# Designing a nanobody against a Streptomyces SDR oxidoreductase

The target is an SDR family NAD(P)-dependent oxidoreductase from Streptomyces.

Target sequence: MATPSESTVENLQPQIEYNFYGAVTAARAVLPAMREAGAGTLLFTTGGGSINPVPMLGNVNAAAGALRNWVLNLHNELAGSGVYAAHVAISTWIGDDGPEGIPAATPDQIAPLYWDLHERRDQPEAVFTG

Starting nanobody, numbered sequentially along the chain: EVQLVESGGGLVQPGGSLRLSCTTSTSFFRLYLMGWYRQAPGKQRELVASILSEGSTLYADSMKGRFTISRDNARNTVFLEMNNLTTEDTAVYYCNAQLLYLGSVLGEYWGQGTQVTVSS

Co-folded model of the target and the binder:
Amino acid sequence: MATPSESTVENLQPQIEYNFYGAVTAARAVLPAMREAGAGTLLFTTGGGSINPVPMLGNVNAAAGALRNWVLNLHNELAGSGVYAAHVAISTWIGDDGPEGIPAATPDQIAPLYWDLHERRDQPEAVFTG
Amino acid sequence: EVQLVESGGGLVQPGGSLRLSCTTSTSFFRLYLMGWYRQAPGKQRELVASILSEGSTLYADSMKGRFTISRDNARNTVFLEMNNLTTEDTAVYYCNAQLLYLGSVLGEYWGQGTQVTVSS
Repeated sequence: MATPSESTVENLQPQIEYNFYGAVTAARAVLPAMREAGAGTLLFTTGGGSINPVPMLGNVNAAAGALRNWVLNLHNELAGSGVYAAHVAISTWIGDDGPEGIPAATPDQIAPLYWDLHERRDQPEAVFTG
Repeated sequence: EVQLVESGGGLVQPGGSLRLSCTTSTSFFRLYLMGWYRQAPGKQRELVASILSEGSTLYADSMKGRFTISRDNARNTVFLEMNNLTTEDTAVYYCNAQLLYLGSVLGEYWGQGTQVTVSS
């Protein structure tokens, strides 16, 4: 983890590869079939740092921000195609084993948001807070 | 709740040194960005330094070279070593803990503060 001014290509590269390029690669693998079928849903998850900066997490959040922006553009590109893409920011502890006093939600409590996005297909982005 | 217990403040002459300590009892200490802030009378609270569990640090520009932040993860403790103190360093110094999770801050806690007074 690094501030922006202390970020290097070396410490940014794994964040970009895992958190941005990985998502792009997965999307490229499935989009042609979805477009041909006129149906599909792509939901991309980041933490809240993709939207709200945290200075000491500049390299992690740079990658998350890149994914977010890319997904918002993808949502617009796919309009009318029958394929839906959206970004979801999770700003809560996931699970029931978190620190005392910290907002938390289990996967079962979070999953309805993803299902609702899939069914409604109208919002490019949602934020889950606990 | 996470409690932050500061110690090490006091009265010191210009040019002197102090070492502040802040201890907490959370089992999640390694997820916390630990920091020191200060507030002089009539001024806004300002960052002095912060440190991640792996040792990466951020210092306010005016503090570089005189102040050193460190942490002992085994003892859930963060330190601020202050050297070459001047009267402009007189302030209440606060320990801060920010829980980092999935790229964001999920919680923030403050200590009660410890007074540092630099006076001849």

Every structure and binding outcome here is a computational prediction, not a measurement.

## CDR3 and its neighbors

The thing to know about the first candidate, L100V/G103F/V105I, is that it weakens the predicted interaction. In CDR3, Val100 and Ile105 keep their predecessors' contacts with the target's Leu57 and Val54. Phe103 reaches target Val60 but gives up the glycine's backbone hydrogen bond to target Gly49, perhaps because a ring makes that close approach harder.

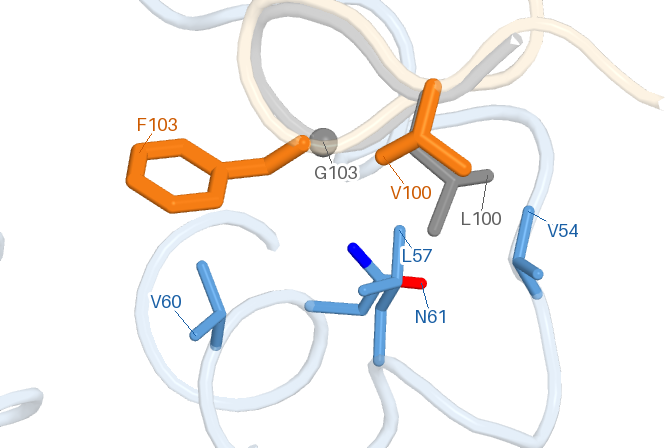
G103F and L100V near target Val54, Leu57, Val60 and Asn61, with old side chains in gray, new ones in orange and target residues in blue. Here and below, any dashes link polar atoms that lie close in one sampled model; the discussion ignores those that don't recur across predictions.

Should L58P/Y101D/L102F be adopted, the target is expected to be held far more weakly. The binder's Tyr101 rests against target Thr92 and Trp93 and hydrogen-bonds to the backbone of Ile94, whereas a short, charged aspartate only grazes the first two. Phe102 loses target Ile94, and Pro58 in CDR2 loses target Met56.

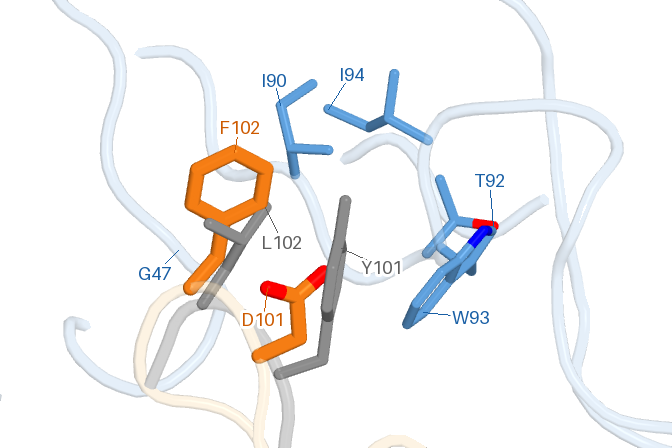
L102F and Y101D beside target Gly47, Ile90, Thr92, Trp93 and Ile94.

## CDR1 and the other loops

The binder bearing F28Y/L31N/V105G is predicted to engage the target less tightly than the current lead, still the starting design. Tyr28 keeps the ring's contacts with target Trp93, Gly98 and Pro99 and adds a hydrogen bond to the Asp97 backbone. But polar Asn31 leaves target Trp93 and Gly105 hardly reaches target Val54, hydrophobic losses that plausibly outweigh the new bond.

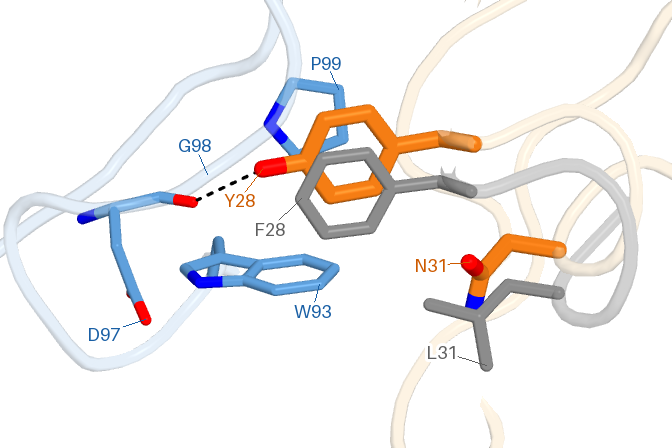
F28Y and L31N near target Trp93, Asp97, Gly98 and Pro99.

Predicted binding deteriorates sharply after L33R/S56Q/S104F. A charge replaces Leu33, which lies against target Met56, and a large ring replaces Ser104 beside target Gly48 and Gly49. Glutamine also lengthens CDR2's lightly engaged Ser56. No reliable binding arrangement emerges, so the cause stays open.

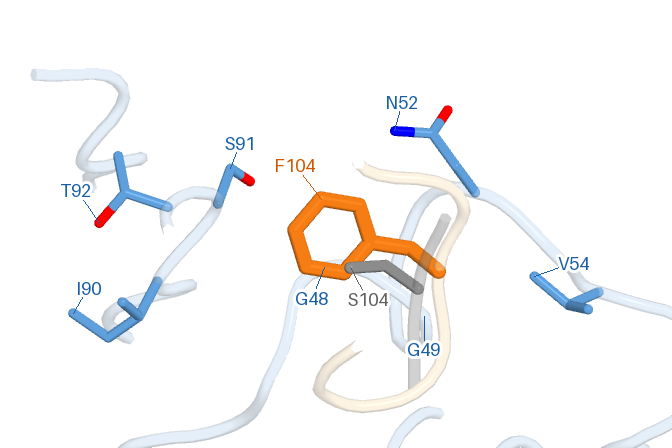
S104F among target Gly48, Gly49, Asn52, Val54 and Ser91.

What F28L/L31V/Y101I produces is much weaker predicted binding, again without a dependable model of the complex. All three original side chains touch target Trp93, and their replacements are smaller but still hydrophobic. Greasiness alone appears insufficient here.

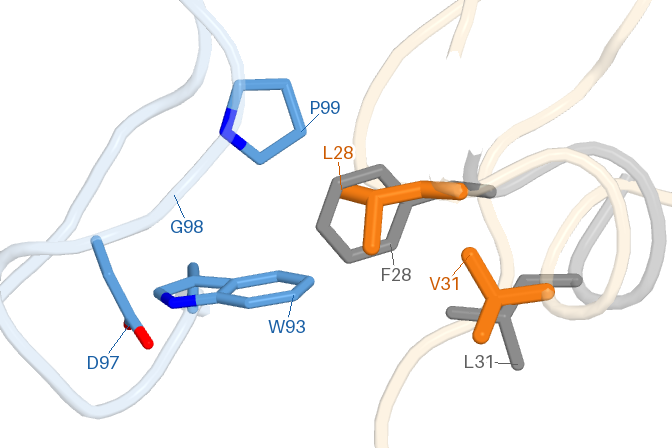
F28L and L31V beside target Trp93, Gly98 and Pro99.

The thing to know about F28S/L31N/G55S/L58Y is that it weakens the modelled interaction. Ser28 retains only target Pro99, and Asn31 merely brushes Trp93. In CDR2, Tyr58 adds target Thr3 and Glu6, while position 55 still makes no lasting contact. The extra reach apparently cannot repay the thinner cover over Trp93.

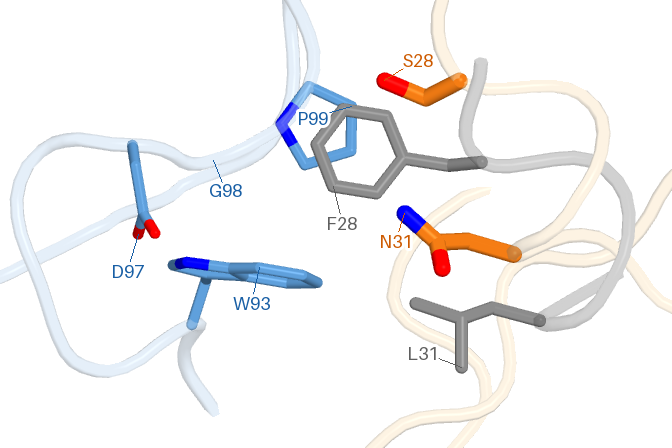
F28S and L31N near target Trp93, Gly98 and Pro99.

## The target's Met56, Leu57 and Pro99 surfaces

Should L99W/L100I/G103Y be adopted, the predicted hold on the target becomes far weaker. Leu99 originally fits against target Pro99 and Ile102, Leu100 against Leu57, and Gly103 bonds to Gly49 and Asn61. Two new rings may crowd CDR3, though the modelled complex is too uncertain to confirm it.

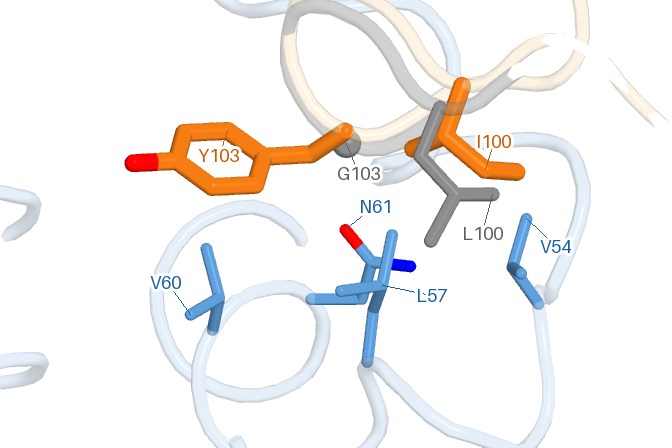
G103Y and L100I near target Val54, Leu57, Val60 and Asn61.

The binder bearing L33D/E54N/T57I/Y109F is predicted to engage the target about as tightly as the current lead, which stays in place. Asp33 abandons target Met56, while Phe109 settles onto target Ile102, which the tyrosine only skimmed. Binder positions 54 and 57 remain peripheral. Either gains and losses cancel, or Leu33's contact matters little.

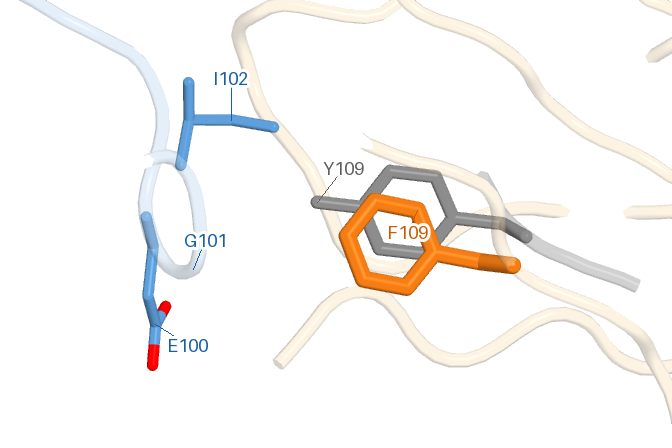
Y109F beside target Glu100, Gly101 and Ile102.

Computed binding worsens after F28Y/L33R/Y101V. Arg33 still lies against target Met56, but Tyr28 slips off Trp93. Val101 touches Trp93 without the tyrosine's Thr92 contact or Ile94 hydrogen bond, and the binder's Gly103 loses its bond to target Gly49. The loosening thus extends beyond the substituted positions.

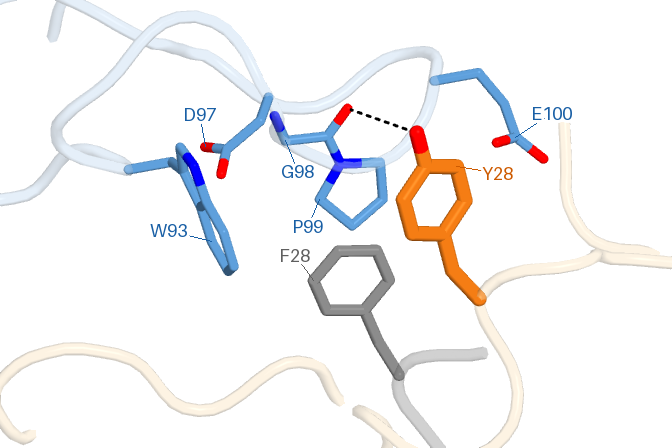
F28Y near target Trp93, Asp97, Gly98 and Pro99.

## Around the target's Gly48 and Trp93

What S50Q/L100I/S104D produces is tighter predicted binding, and it becomes the current lead. Where Ser104 made only glancing contact, Asp104 nestles against target Gly48 and Asn52 and accepts hydrogen bonds from Asn52 and Ser91. The binder's Leu102 shifts from target Ile94 to Gly47 and Ile90, while Gly103 releases Gly49. Gln50 and Ile100 behave much like their predecessors, making the carboxylate the likeliest contributor, though it is not tested alone.

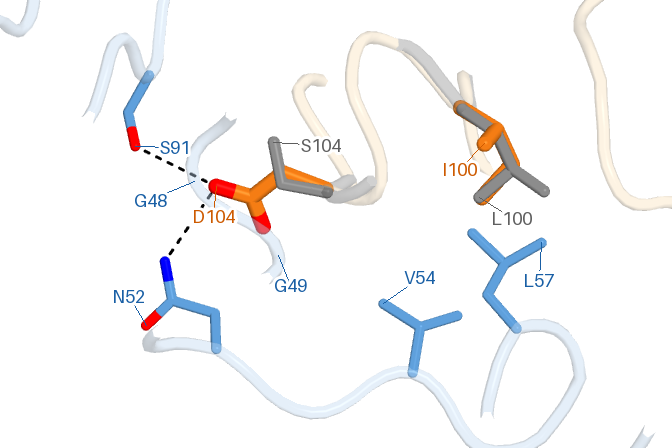
S104D and L100I near target Gly48, Asn52, Leu57 and Ser91.

The thing to know about I100L/L102R/D104S is that it weakens the predicted interaction relative to this new lead. Ser104 bonds to the target's Gly48 backbone but loses Asn52 and Ser91. Arg102 turns to target Ile94, giving up leucine's contacts with Gly47 and Ile90 and its backbone bond to Gly48. Leu100 keeps target Leu57, so the cost probably lies with the other two.

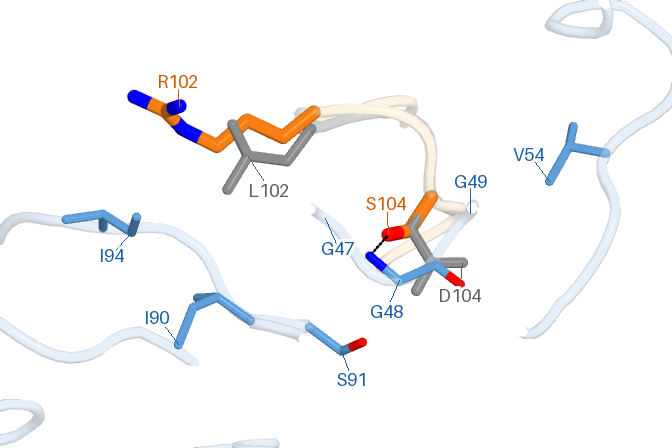
D104S and L102R near target Gly47, Gly48, Ile90, Ser91 and Ile94.

Should F28Q/L31I/L33A/Y101H be adopted, the target is predicted to be held much more weakly. The three side chains altered around target Trp93 include two rings replaced by smaller polar groups, and alanine shortens the reach toward target Met56. Lost hydrophobic cover is a reasonable guess, but no trustworthy complex is available to check.

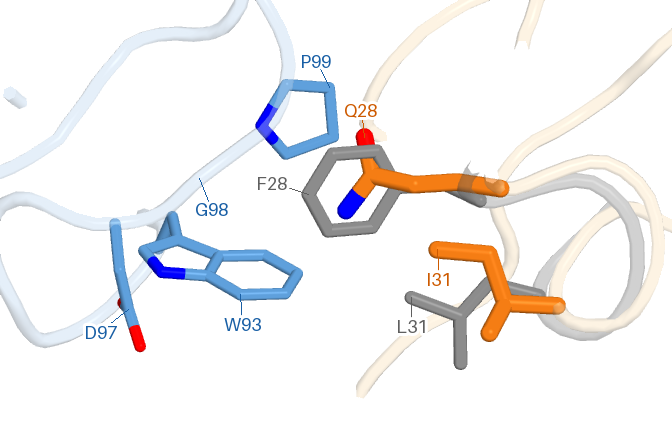
F28Q and L31I near target Trp93, Gly98 and Pro99, with the variant laid onto the earlier design's pose.

The binder bearing L31I/Y32Q/L33I/D104P is predicted to engage the target far less tightly than the current lead. Three consecutive CDR1 residues facing target Trp93, Pro99 and Met56 change together. Proline also removes the carboxylate that bonds to target Asn52 and Ser91 and constrains the CDR3 backbone. Without a convincing arrangement, these effects cannot be separated.

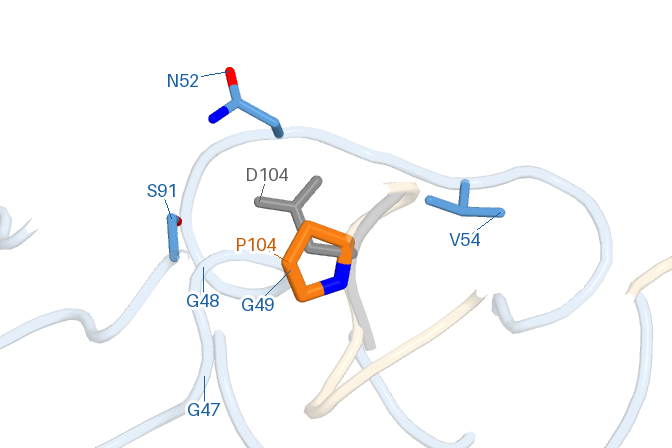
D104P beside target Gly48, Gly49, Asn52 and Ser91.

Predicted binding falls steeply after G103T/D104S/L106A. Leu106 spans target Ser91, Thr92, Trp93 and Ile102, and alanine is too short to fill that space. Ser104 again lacks the aspartate's hydrogen bonds. Thr103 gains target Val60 and a bond to the Gly49 backbone, apparently too little to compensate.

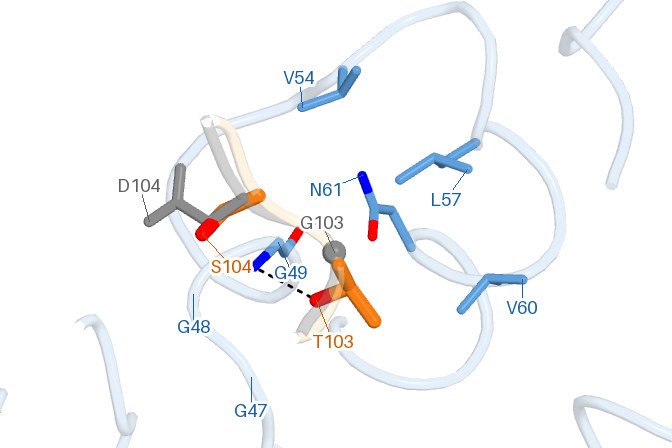
G103T and D104S near target Gly48, Gly49, Val60 and Asn61.

What L33Q/G103F/D104S/Y109W produces is far weaker computed binding. Phe103 adds target Leu57 and Val60, and Trp109 meets target Ile102. Meanwhile, Gln33 scarcely touches target Met56, Ser104 drops the Asn52 and Ser91 bonds, and the binder's Leu102 leaves target Gly47 for Ile94. These exchanges do not fully explain so large a decline.

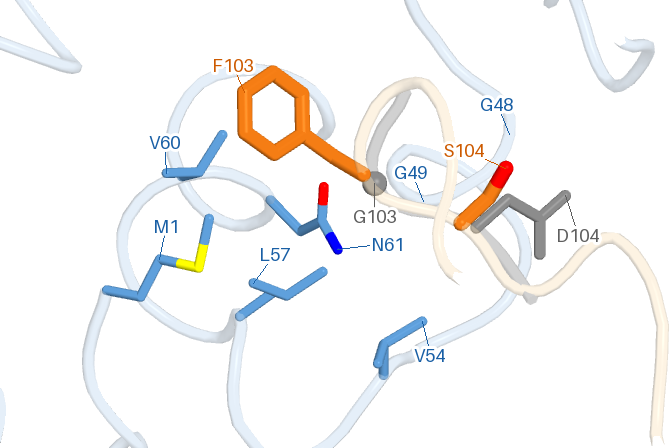
G103F and D104S near target Gly48, Gly49, Leu57, Val60 and Asn61.

## CDR2, the target's N-terminus and the central contacts

The thing to know about Y32W/S56Y/T57F/D104G is that it strengthens the predicted interaction, making it the current lead. Tyr56, replacing a barely engaged serine, lies against target Met1, Ala2 and Met56 and hydrogen-bonds to the backbones of Ala2, Thr3 and Met56. Trp32's broader ring covers target Pro99 and Ile102, while Phe57 stays marginal.

Elsewhere, the binder's Gln50 now meets target Met56, Leu99 reaches Trp93 and Tyr109 bonds to the Gly101 backbone. Gly104 surrenders the aspartate's hydrogen bonds, so those are dispensable in this setting. Tyr56 and Trp32 probably more than make up for them.

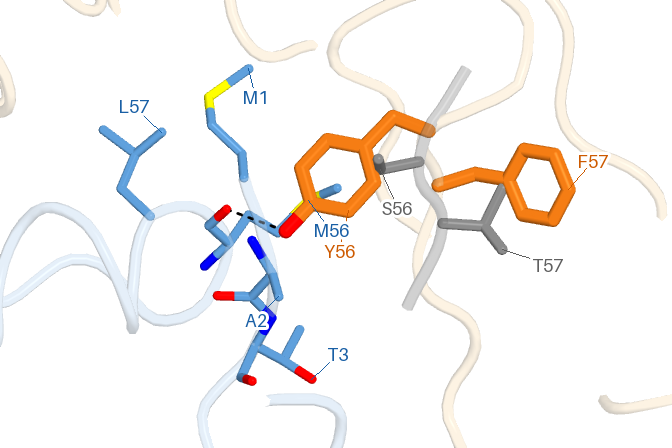
S56Y and T57F near target Met1, Ala2, Thr3, Met56 and Leu57.

Should W32M/Y101M/G103L be adopted, the expected hold on the target becomes far weaker. Flexible methionines replace the rings lying against target Pro99 and Trp93, and leucine adds bulk where the binder's backbone meets target Gly49 and Asn61. The complex cannot be modelled with confidence, leaving each substitution's share unknown.

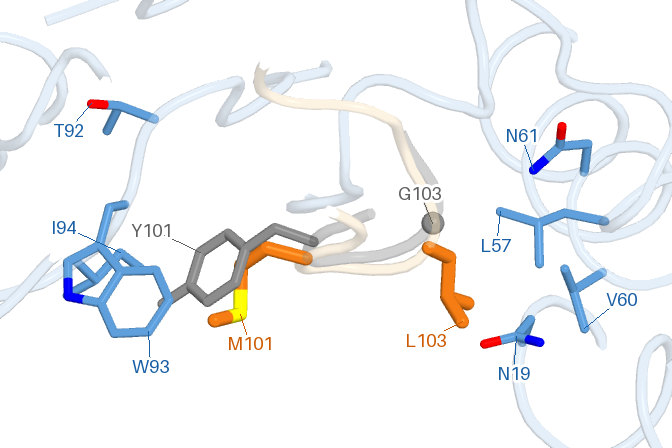
G103L and Y101M near target Val60, Asn61, Thr92, Trp93 and Ile94.

The binder bearing Y56F/F57Q/L58I/Y101R is predicted to engage the target much less tightly than the current lead. Phe56 still touches target Met1 and Met56 but, lacking the hydroxyl, loses the backbone hydrogen bonds. Arg101 keeps target Trp93 while losing Thr92 and the Ile94 bond. Gln57 makes no stable contact, and Ile58 retains target Met56 and adds Thr3. Both tyrosines appear valuable for combining a ring with hydrogen bonding.

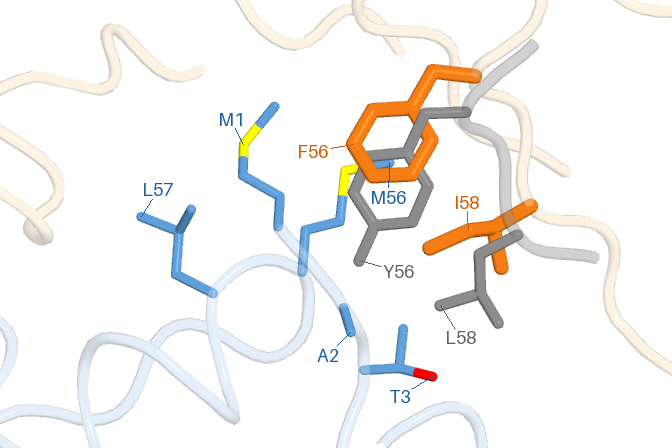
Y56F and L58I near target Met1, Ala2, Thr3 and Met56.

## What this target wants

The best design carries Y32W/S50Q/S56Y/T57F/L100I/S104G relative to the start, with tighter predicted binding and a confidently modelled interface.

Final sequence: EVQLVESGGGLVQPGGSLRLSCTTSTSFFRLWLMGWYRQAPGKQRELVAQILSEGYFLYADSMKGRFTISRDNARNTVFLEMNNLTTEDTAVYYCNAQLIYLGGVLGEYWGQGTQVTVSS

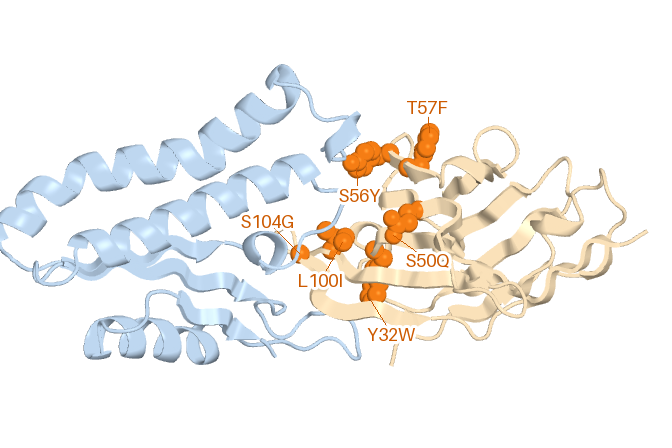
The final complex, with the target in pale blue, the binder in pale orange and side chains that differ from the start as orange spheres.

Because substitutions always come in groups, the preferences at single positions are inferences. The predictions favor broad hydrophobic cover over the target's loop from Trp93 to Ile102, supplied by the binder's Phe28, Leu31, Trp32, Leu99, Tyr101 and Leu106. Tyr101 also bonds to the target backbone, and every candidate replacing it fares worse.

Around the target's N-terminus and Met56, they favor tyrosine at binder position 56, supported by Leu58 and Gln50. Position 33 looks more forgiving. Along CDR3, medium aliphatic side chains at 100, 102 and 105 suit target Leu57, Ile90 and Val54. Position 103 is best left as glycine, with its backbone close to target Gly49 and Asn61, while both aspartate and glycine at 104 appear in improved designs.

The predictions discourage shrinking the side chains around target Trp93 or making them polar, stripping the hydroxyl from binder Tyr56, and adding bulk at binder position 103, even when that bulk makes new contacts.